Redesigning an antibody Fv against a cupin barrel protein

The starting design is an antibody Fv that sits on a surface made mostly of loops in its target, a Cupin 2 conserved barrel domain-containing protein from Mucorales. All structures and binding effects described here are computed predictions, not experimental findings.

Target, possibly a single domain of the protein: MISSTSSVSSSVSKATSTADQYTPIPHFPACLGGEWKNIIKTPYLKTTMKFRAGTSLPPHHFPTMSRITVLSGSMQIDDLQTSQAYILSQSEDCVIPALLVHEIQFLENVEFEFELNSKDMIIYWDFEER

Starting Fv: VH: EVQLVESGGGLVQPKGSLKLSCAASGFTFSAFYMNWVRQAPGKGLEWVARIKVKIRNYVTYYADSVKDRFTISRDDSQSMLYLQMNNLKTEDTAMYYCVRPGFYYWGQGTSVTVSS VL: DIQMTQSPASLSASVGETVTITCRASGNIDYELAWFQQKQGKSPQLLVYNADFLEDGVPSRFSGSGSGTQYSLKINSLQPEDFGSYYCQHHFRLPWTFGGGTKLEIK

Predicted starting complex, target first:
């Protein structure tokens, strides 16, 4: 079950001198267009991501819990196990449980904080054929 | 801390069978895809098999070299990964490693020798 | 399937030298490349993942680079503990495939 709460952005430490520039997200197919910055891995992954309006992430899950906190724009998270949809706008957040299959629609150009309860990006895409 | 410990290797004759085990600890085993990778003596590394998780129906994948002879399986309640190897050939002689993807945690390996 | 061509197969170098090992993929692997070090009699150990991210605890004299189909591992100021075998591996799709390896020896 996806849950969301009203919250404020948390303070995070910067990782490197290039940390404030967006680069492609590893483990995402290039056609999805996502970029990330401000990558912190201690104790767990925390990063800022951006996606363009009208793009989407196909069905996927994570092996650990994650959290999304929207900084600007809006996005829709579709829980594919319950068929419920959740729309997040600026300052809203949600927790996505481990093993929950979901997809994401980016309704506006969006910037959000992403936290994963793992040091590194681990994502399992539905479309992974092998 | 993540630990992967393989066992069950040994000496076996061609066309024989052997079952390898990997005991996992230090992470929620049931949430991760798992792999076997092997290395023939003095040779490079070869991926052997992958098994997904319960919400992906435990779907399996195999290298062409082992397809229809090897079966990967898991027991999430015991945090165990298995590789059932049937109809073994001399070219299956290798050190076999249990591997968790993402961070590529490797066990110490278990040695399999297929010899007449 | 994507094949990895690793070069050189062997390399002789002195302590303090800088060396570069390269891998070429037969198709785009979009930074999904790892570098491993293997000491004789031991399991492979991760050095670099996603082409240029250094694994925790790996000395900063190691660095990875590359994009598309061309990737490199650079080792600055070689130390005695750096001698051994090195492998690249793509994790872009199954099957995972590995480079043929580079044996790094003391000159």
């Amino acid at each position: 079950m996806i849950s969301s709460t009203s919250s404020v952005s948390s303070s995070v430490s910067k990782a490197t001198s290039t940390a404030d520039q967006y680069t492609p997200i590893p483990h995402f197919p290039a056609c999805l267009g996502g970029e990330w910055k401000n990558i912190i891995k201690t104790p767990y992954l925390k990063t800022t991501m951006k996606f363009r309006a009208g793009t989407s992430l196909p069905p996927h899950h994570f092996p650990t819990m994650s959290r999304i906190t929207v900084l600007s724009g809006s996005m829709q998270i579709d829980d594919l196990q319950t068929s419920q949809a959740y729309i997040l706008s600026q300052s809203e957040d949600c927790v996505i449980p481990a093993l929950l299959v979901h997809e994401i629609q980016f309704l506006e150009n969006v910037e959000f904080e992403f936290e994963l309860n793992s040091k590194d990006m681990i994502i399992y895409w539905d479309f992974e054929e092998r | 801390e993540v630990q992967l410990v393989e066992s069950g290797g040994g000496l076996v004759q061609p066309k024989g069978s052997l079952k390898l085990s990997c005991a996992a600890s230090g992470f929620t085993f049931s949430a991760f895809y798992m792999n076997w990778v092997r290395q023939a003596p003095g040779k490079g590394l070869e991926w052997v098999a992958r098994i997904k998780v319960k919400i992906r129906n435990y779907v399996t994948y195999y290298a062409d070299s082992v397809k229809d002879r090897f079966t990967i399986s898991r027991d999430d309640s015991q945090s165990m990964l298995y590789l059932q190897m049937n109809n073994l050939k001399t070219e299956d002689t290798a050190m076999y490693y249990c591997v968790r993807p993402g961070f590529y945690y490797w066990g110490q390996g278990t040695s399999v020798t297929v010899s007449s | 399937d994507i094949q990895m061509t690793q070069s050189p197969a062997s390399l002789s170098a002195s302590v303090g030298e800088t060396v570069t090992i390269t891998c070429r993929a037969s198709g785009n692997i979009d930074y999904e490349l790892a570098w491993f070090q293997q000491k004789q009699g031991k399991s492979p150990q991760l050095l670099v993942y996603n082409a240029d991210f250094l694994e925790d605890g790996v000395p900063s004299r190691f660095s990875g680079s590359g994009s598309g189909t061309q990737y490199s591992l650079k080792i600055n100021s070689l130390q005695p503990e750096d001698f051994g075998s090195y492998y690249c591996q793509h994790h872009f799709r199954l099957p995972w495939t590995f480079g043929g390896g580079t044996k790094l020896e003391i000159k």

Antibody residues carry H: or L: for the heavy or light chain and are numbered sequentially along each. Residues without a prefix belong to the target, so H61 is a target histidine.

Heavy CDR1 lies against P63 and Y124, CDR2 reaches H61, L99, D126 and E128, and CDR3 rests on D120 and I122. The light chain meets P26, H27, K41 and R130. Each mutant is built on, and compared with, the best design so far, called the baseline.

The first mutant combines H:R50K and H:R56Y. H:R50 forms a salt bridge with E128, while H:R56 forms one with D126 and hydrogen bonds to H61 and the Y124 backbone. The model predicts severely impaired binding, and the baseline stands. No reliable pose emerges. Lysine is shorter than arginine and tyrosine is uncharged, so either change could disrupt the pairing with these acids.

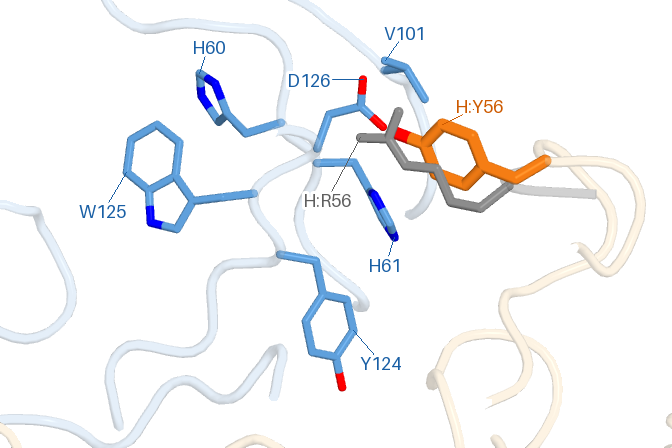
H:R56Y near H61, Y124 and D126, with the old side chain gray, the new one orange and target residues blue. Only one of the repeated predictions is pictured each time, with dashes for its possible hydrogen bonds; some don't hold up in repeat predictions, and the text doesn't count them.

H:R56D changes the same D126 partner, alongside H:G102V at a glycine that grazes I122. This mutant is expected to fall far short of the baseline and is discarded. The model cannot place it with confidence. Aspartate would plausibly repel D126, although the valine may contribute too.

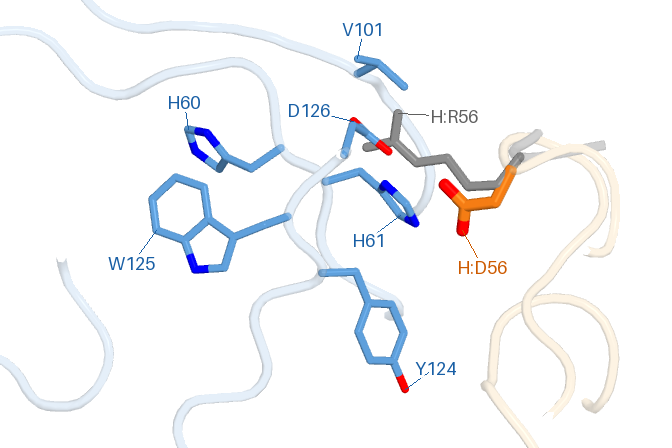
H:R56D with target residues H61, Y124 and D126.

In heavy CDR1, H:A31S and H:F32Y add hydroxyl groups to residues that both touch P63, the alanine also meeting L99 and the phenylalanine T64. The mutant is likely on par with the baseline and is not kept. Serine hydrogen bonds to the P63 backbone, but tyrosine leaves T64, and H:Y61 loses a hydrogen bond to the E129 backbone. Gains and losses may cancel.

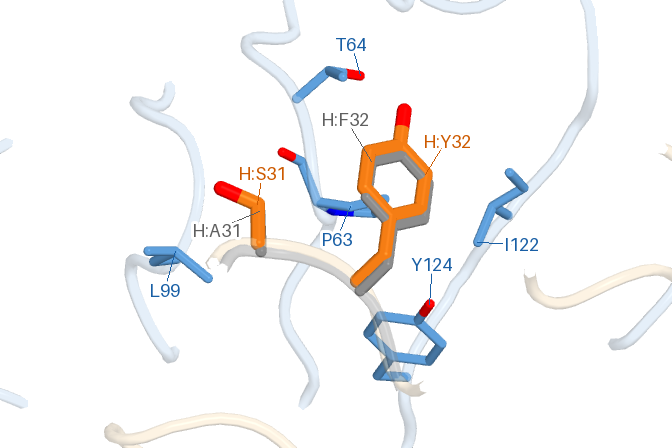
H:A31S and H:F32Y beside P63, T64 and L99.

H:F32Y, at the ring lying on P63 and T64, is next joined by L:D52Q and L:W96Y, at positions without lasting target contact. The model has the target engaged better than by the baseline, and all three changes carry forward. In a shifted pose, H:Y32 spans P63 and I122 and L:F92 meets R130, while H:K52 and H:Y61 lose backbone hydrogen bonds to E128 and E129. The new light-chain residues stay off the target but could influence how the Fv sits. Since the tyrosine also appeared in a neutral mutant, the credit goes to the combination.

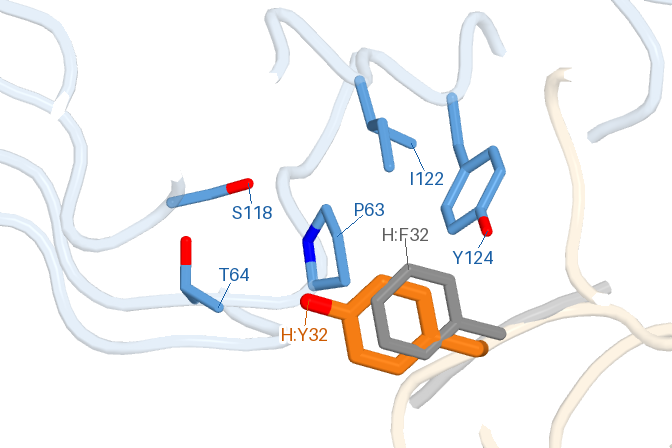
H:F32Y among P63, T64 and I122.

H:I55T alters a residue packed against H61 and L99, and L:L54E one that only brushes V12. Predicted binding drops sharply, and neither change is kept. There is no dependable pose to inspect. A smaller, more polar threonine may cover L99 poorly, but the added light-chain charge could also matter.

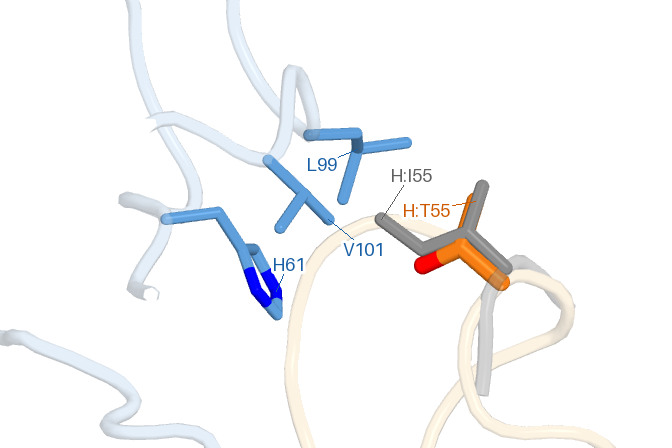
H:I55T beside H61 and L99.

The same positions, facing H61 and L99 and grazing V12, now receive H:I55N and L:L54V. Computed binding is greatly diminished, so the baseline holds. The pose moves, asparagine trades the isoleucine's packing for a hydrogen bond to the L99 backbone, and valine makes no stable contact. Both mutants suggest a need for hydrophobic bulk at H:55, though neither separates it from L:54.

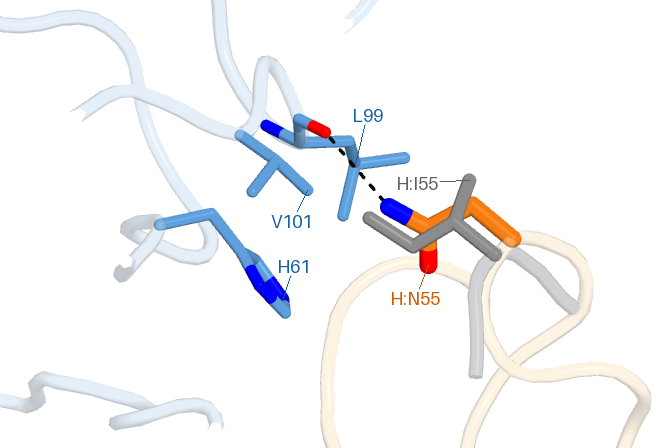
H:I55N with H61, L99 and V101.

H:G102E places an acid in heavy CDR3, where the baseline's glycine has no persistent contact. The model predicts improved binding, and this becomes the baseline. The pose shifts, glutamate only skims Y124, and H:R100 loses a salt bridge with D120. These contacts do not explain the gain. Replacing a flexible glycine might steady the loop.

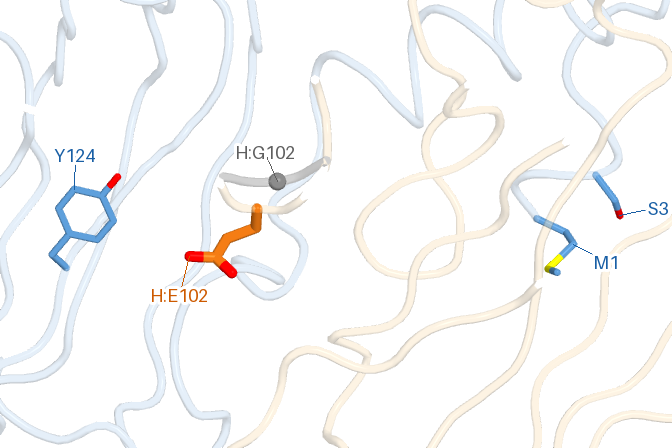
H:G102E near M1, S3 and Y124.

L:N50D turns an amide resting on P26 into an acid. The mutant is expected to roughly equal the baseline and is set aside. In an adjusted pose, aspartate keeps P26 and hydrogen bonds to H27, while L:E32 meets H27 and L:Y49 meets K41. Additional contacts along this edge apparently bring little net benefit.

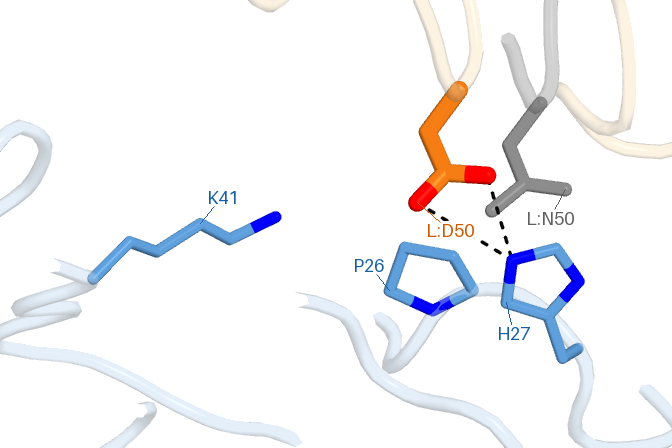
L:N50D beside P26, H27 and K41.

L:R93E reverses the charge of a residue in marginal contact with E128. It likely binds about as well as the baseline, which remains in place. The pose shifts and glutamate finds no regular partner. The arginine probably contributes little, despite having an acid nearby.

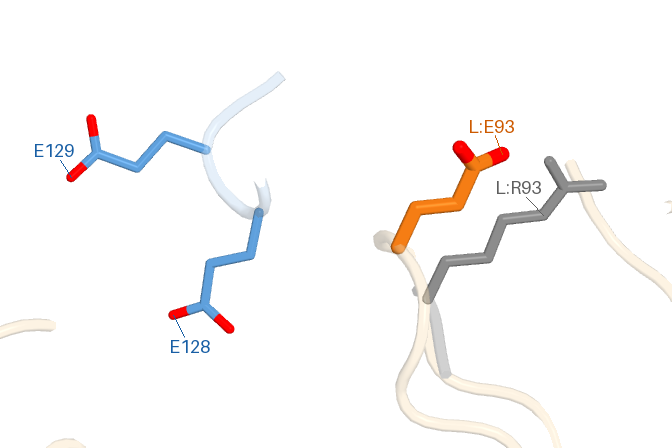
L:R93E near E128 and E129.

H:R56H, made alone, replaces the arginine that pairs with D126, hydrogen bonds to H61 and lies against V101. The target is predicted to be engaged far worse, and the arginine stays. Histidine hydrogen bonds to D126 but loses the salt bridge, H61 and V101. As the pose moves, H:Y33 leaves H61, H:I55 leaves L99, and H:R50 parts from E128. Arginine's reach and positive charge seem to secure the whole patch, which fits the tyrosine and aspartate mutants too.

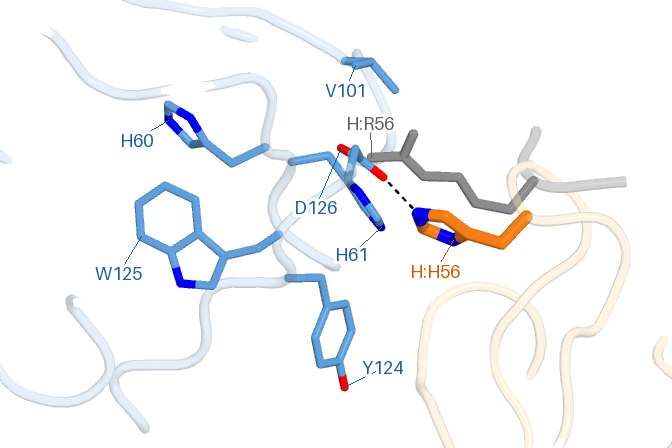
H:R56H among H61, V101 and D126.

H:Y33L changes a tyrosine that packs against H61 and Y124 and makes a backbone hydrogen bond with the latter. Modelled binding falls steeply, and the change is dropped. No trustworthy pose results. Leucine is hydrophobic, but it probably cannot replace a broad, flat ring against these aromatic side chains.

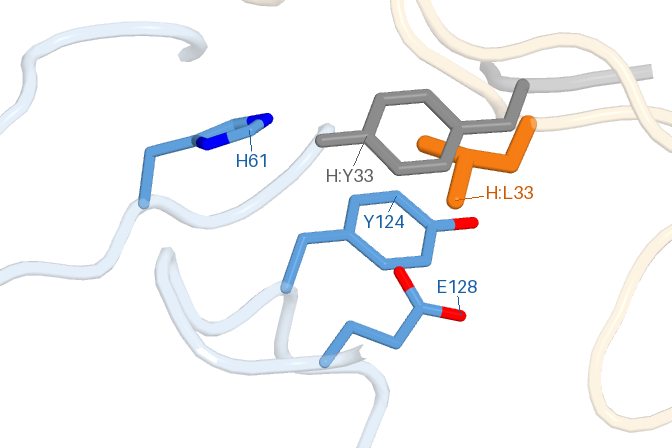
H:Y33L with H61, Y124 and E128.

H:Y105H alters a ring at the fringe of the interface, just touching D120. Predicted binding is essentially preserved, and the baseline is unchanged. Histidine touches D120 just as lightly, and H:R56 slips off V101. The position seems too peripheral for this exchange to matter.

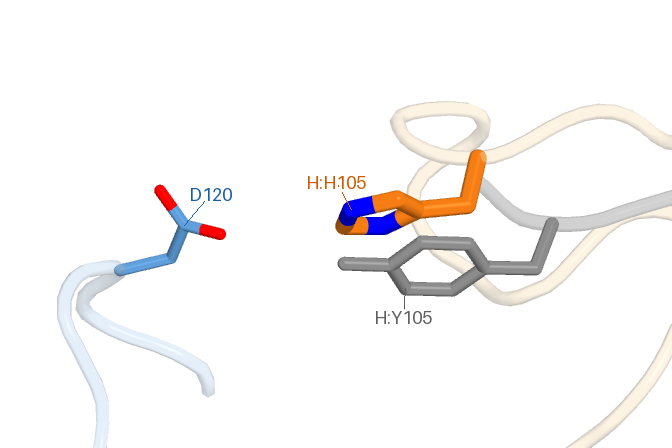
H:Y105H near D120.

H:R100G and H:P101R together move an arginine one step along CDR3. The old arginine grazes I122, and the proline lies on Y124. The model predicts improved binding, and both changes enter the baseline. In the new pose, glycine stays clear of the target, while H:R101 forms a salt bridge with D120, hydrogen bonds to S118 and packs against I122. H:E102 now rests on I122 and Y124 and hydrogen bonds to the latter, although H:A31 leaves L99. The charge appears better placed, and glycine may let the loop adjust, but their effects are not separated.

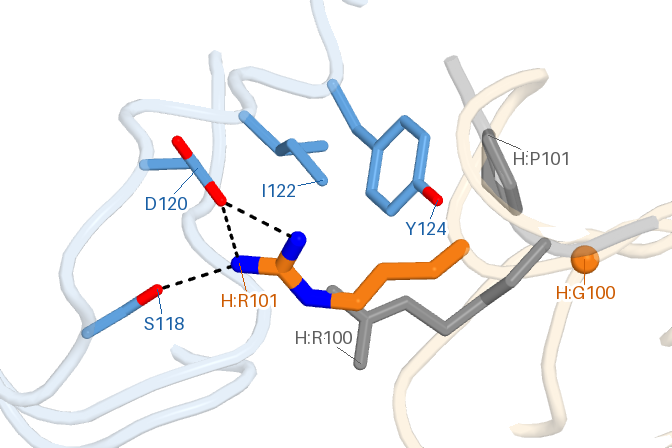
H:R100G and H:P101R with S118, D120, I122 and Y124.

H:R101P replaces the arginine contacting S118, D120 and I122, while L:F53Y adds a hydroxyl to a ring on P26. This mutant is expected to match the baseline approximately and is not adopted. The pose shifts, proline only brushes I122, and H:R56 loses its bond to the Y124 backbone. Meanwhile, L:Y53 hydrogen bonds to T23, W36 and the P24 backbone, L:D30 meets A30, and L:E32 bonds to H27. Light-chain gains may offset the heavy-chain losses.

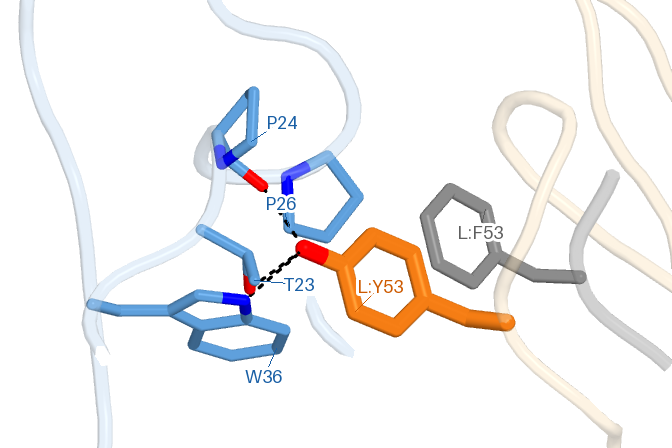
L:F53Y among T23, P24, P26 and W36.

The best design overall carries H:F32Y, H:R100G, H:P101R, H:G102E, L:D52Q and L:W96Y. It is predicted to bind far better than the starting Fv, with a confidently modelled interface.

Final Fv: VH: EVQLVESGGGLVQPKGSLKLSCAASGFTFSAYYMNWVRQAPGKGLEWVARIKVKIRNYVTYYADSVKDRFTISRDDSQSMLYLQMNNLKTEDTAMYYCVGREFYYWGQGTSVTVSS VL: DIQMTQSPASLSASVGETVTITCRASGNIDYELAWFQQKQGKSPQLLVYNAQFLEDGVPSRFSGSGSGTQYSLKINSLQPEDFGSYYCQHHFRLPYTFGGGTKLEIK

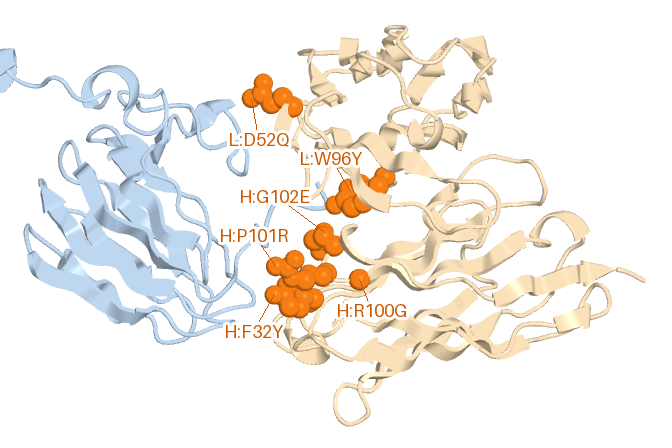
The final complex, with the target pale blue, the Fv pale orange and side chains that differ from the start as orange spheres.

The predictions favor an interface built around H61, Y124 and the neighboring acids. The clearest preferences are arginine at H:56, reaching H61 and D126, and an aromatic ring at H:33 against H61 and Y124. Hydrophobic isoleucine at H:55 over L99 and arginine at H:50 opposite E128 also look worth keeping, although both were changed only in pairs.

Around this core, the model favors glutamate over glycine at H:102 and, as parts of combinations, tyrosine at H:32 across P63 and I122 and arginine at H:101 facing D120, with glycine before it. L:50, L:93 and H:105 tolerate the changes tried. The predictions argue against shortening the H:56 side chain or removing its charge, losing the H:33 ring, or trading the packing at H:55 for a polar group, even one that makes a new hydrogen bond.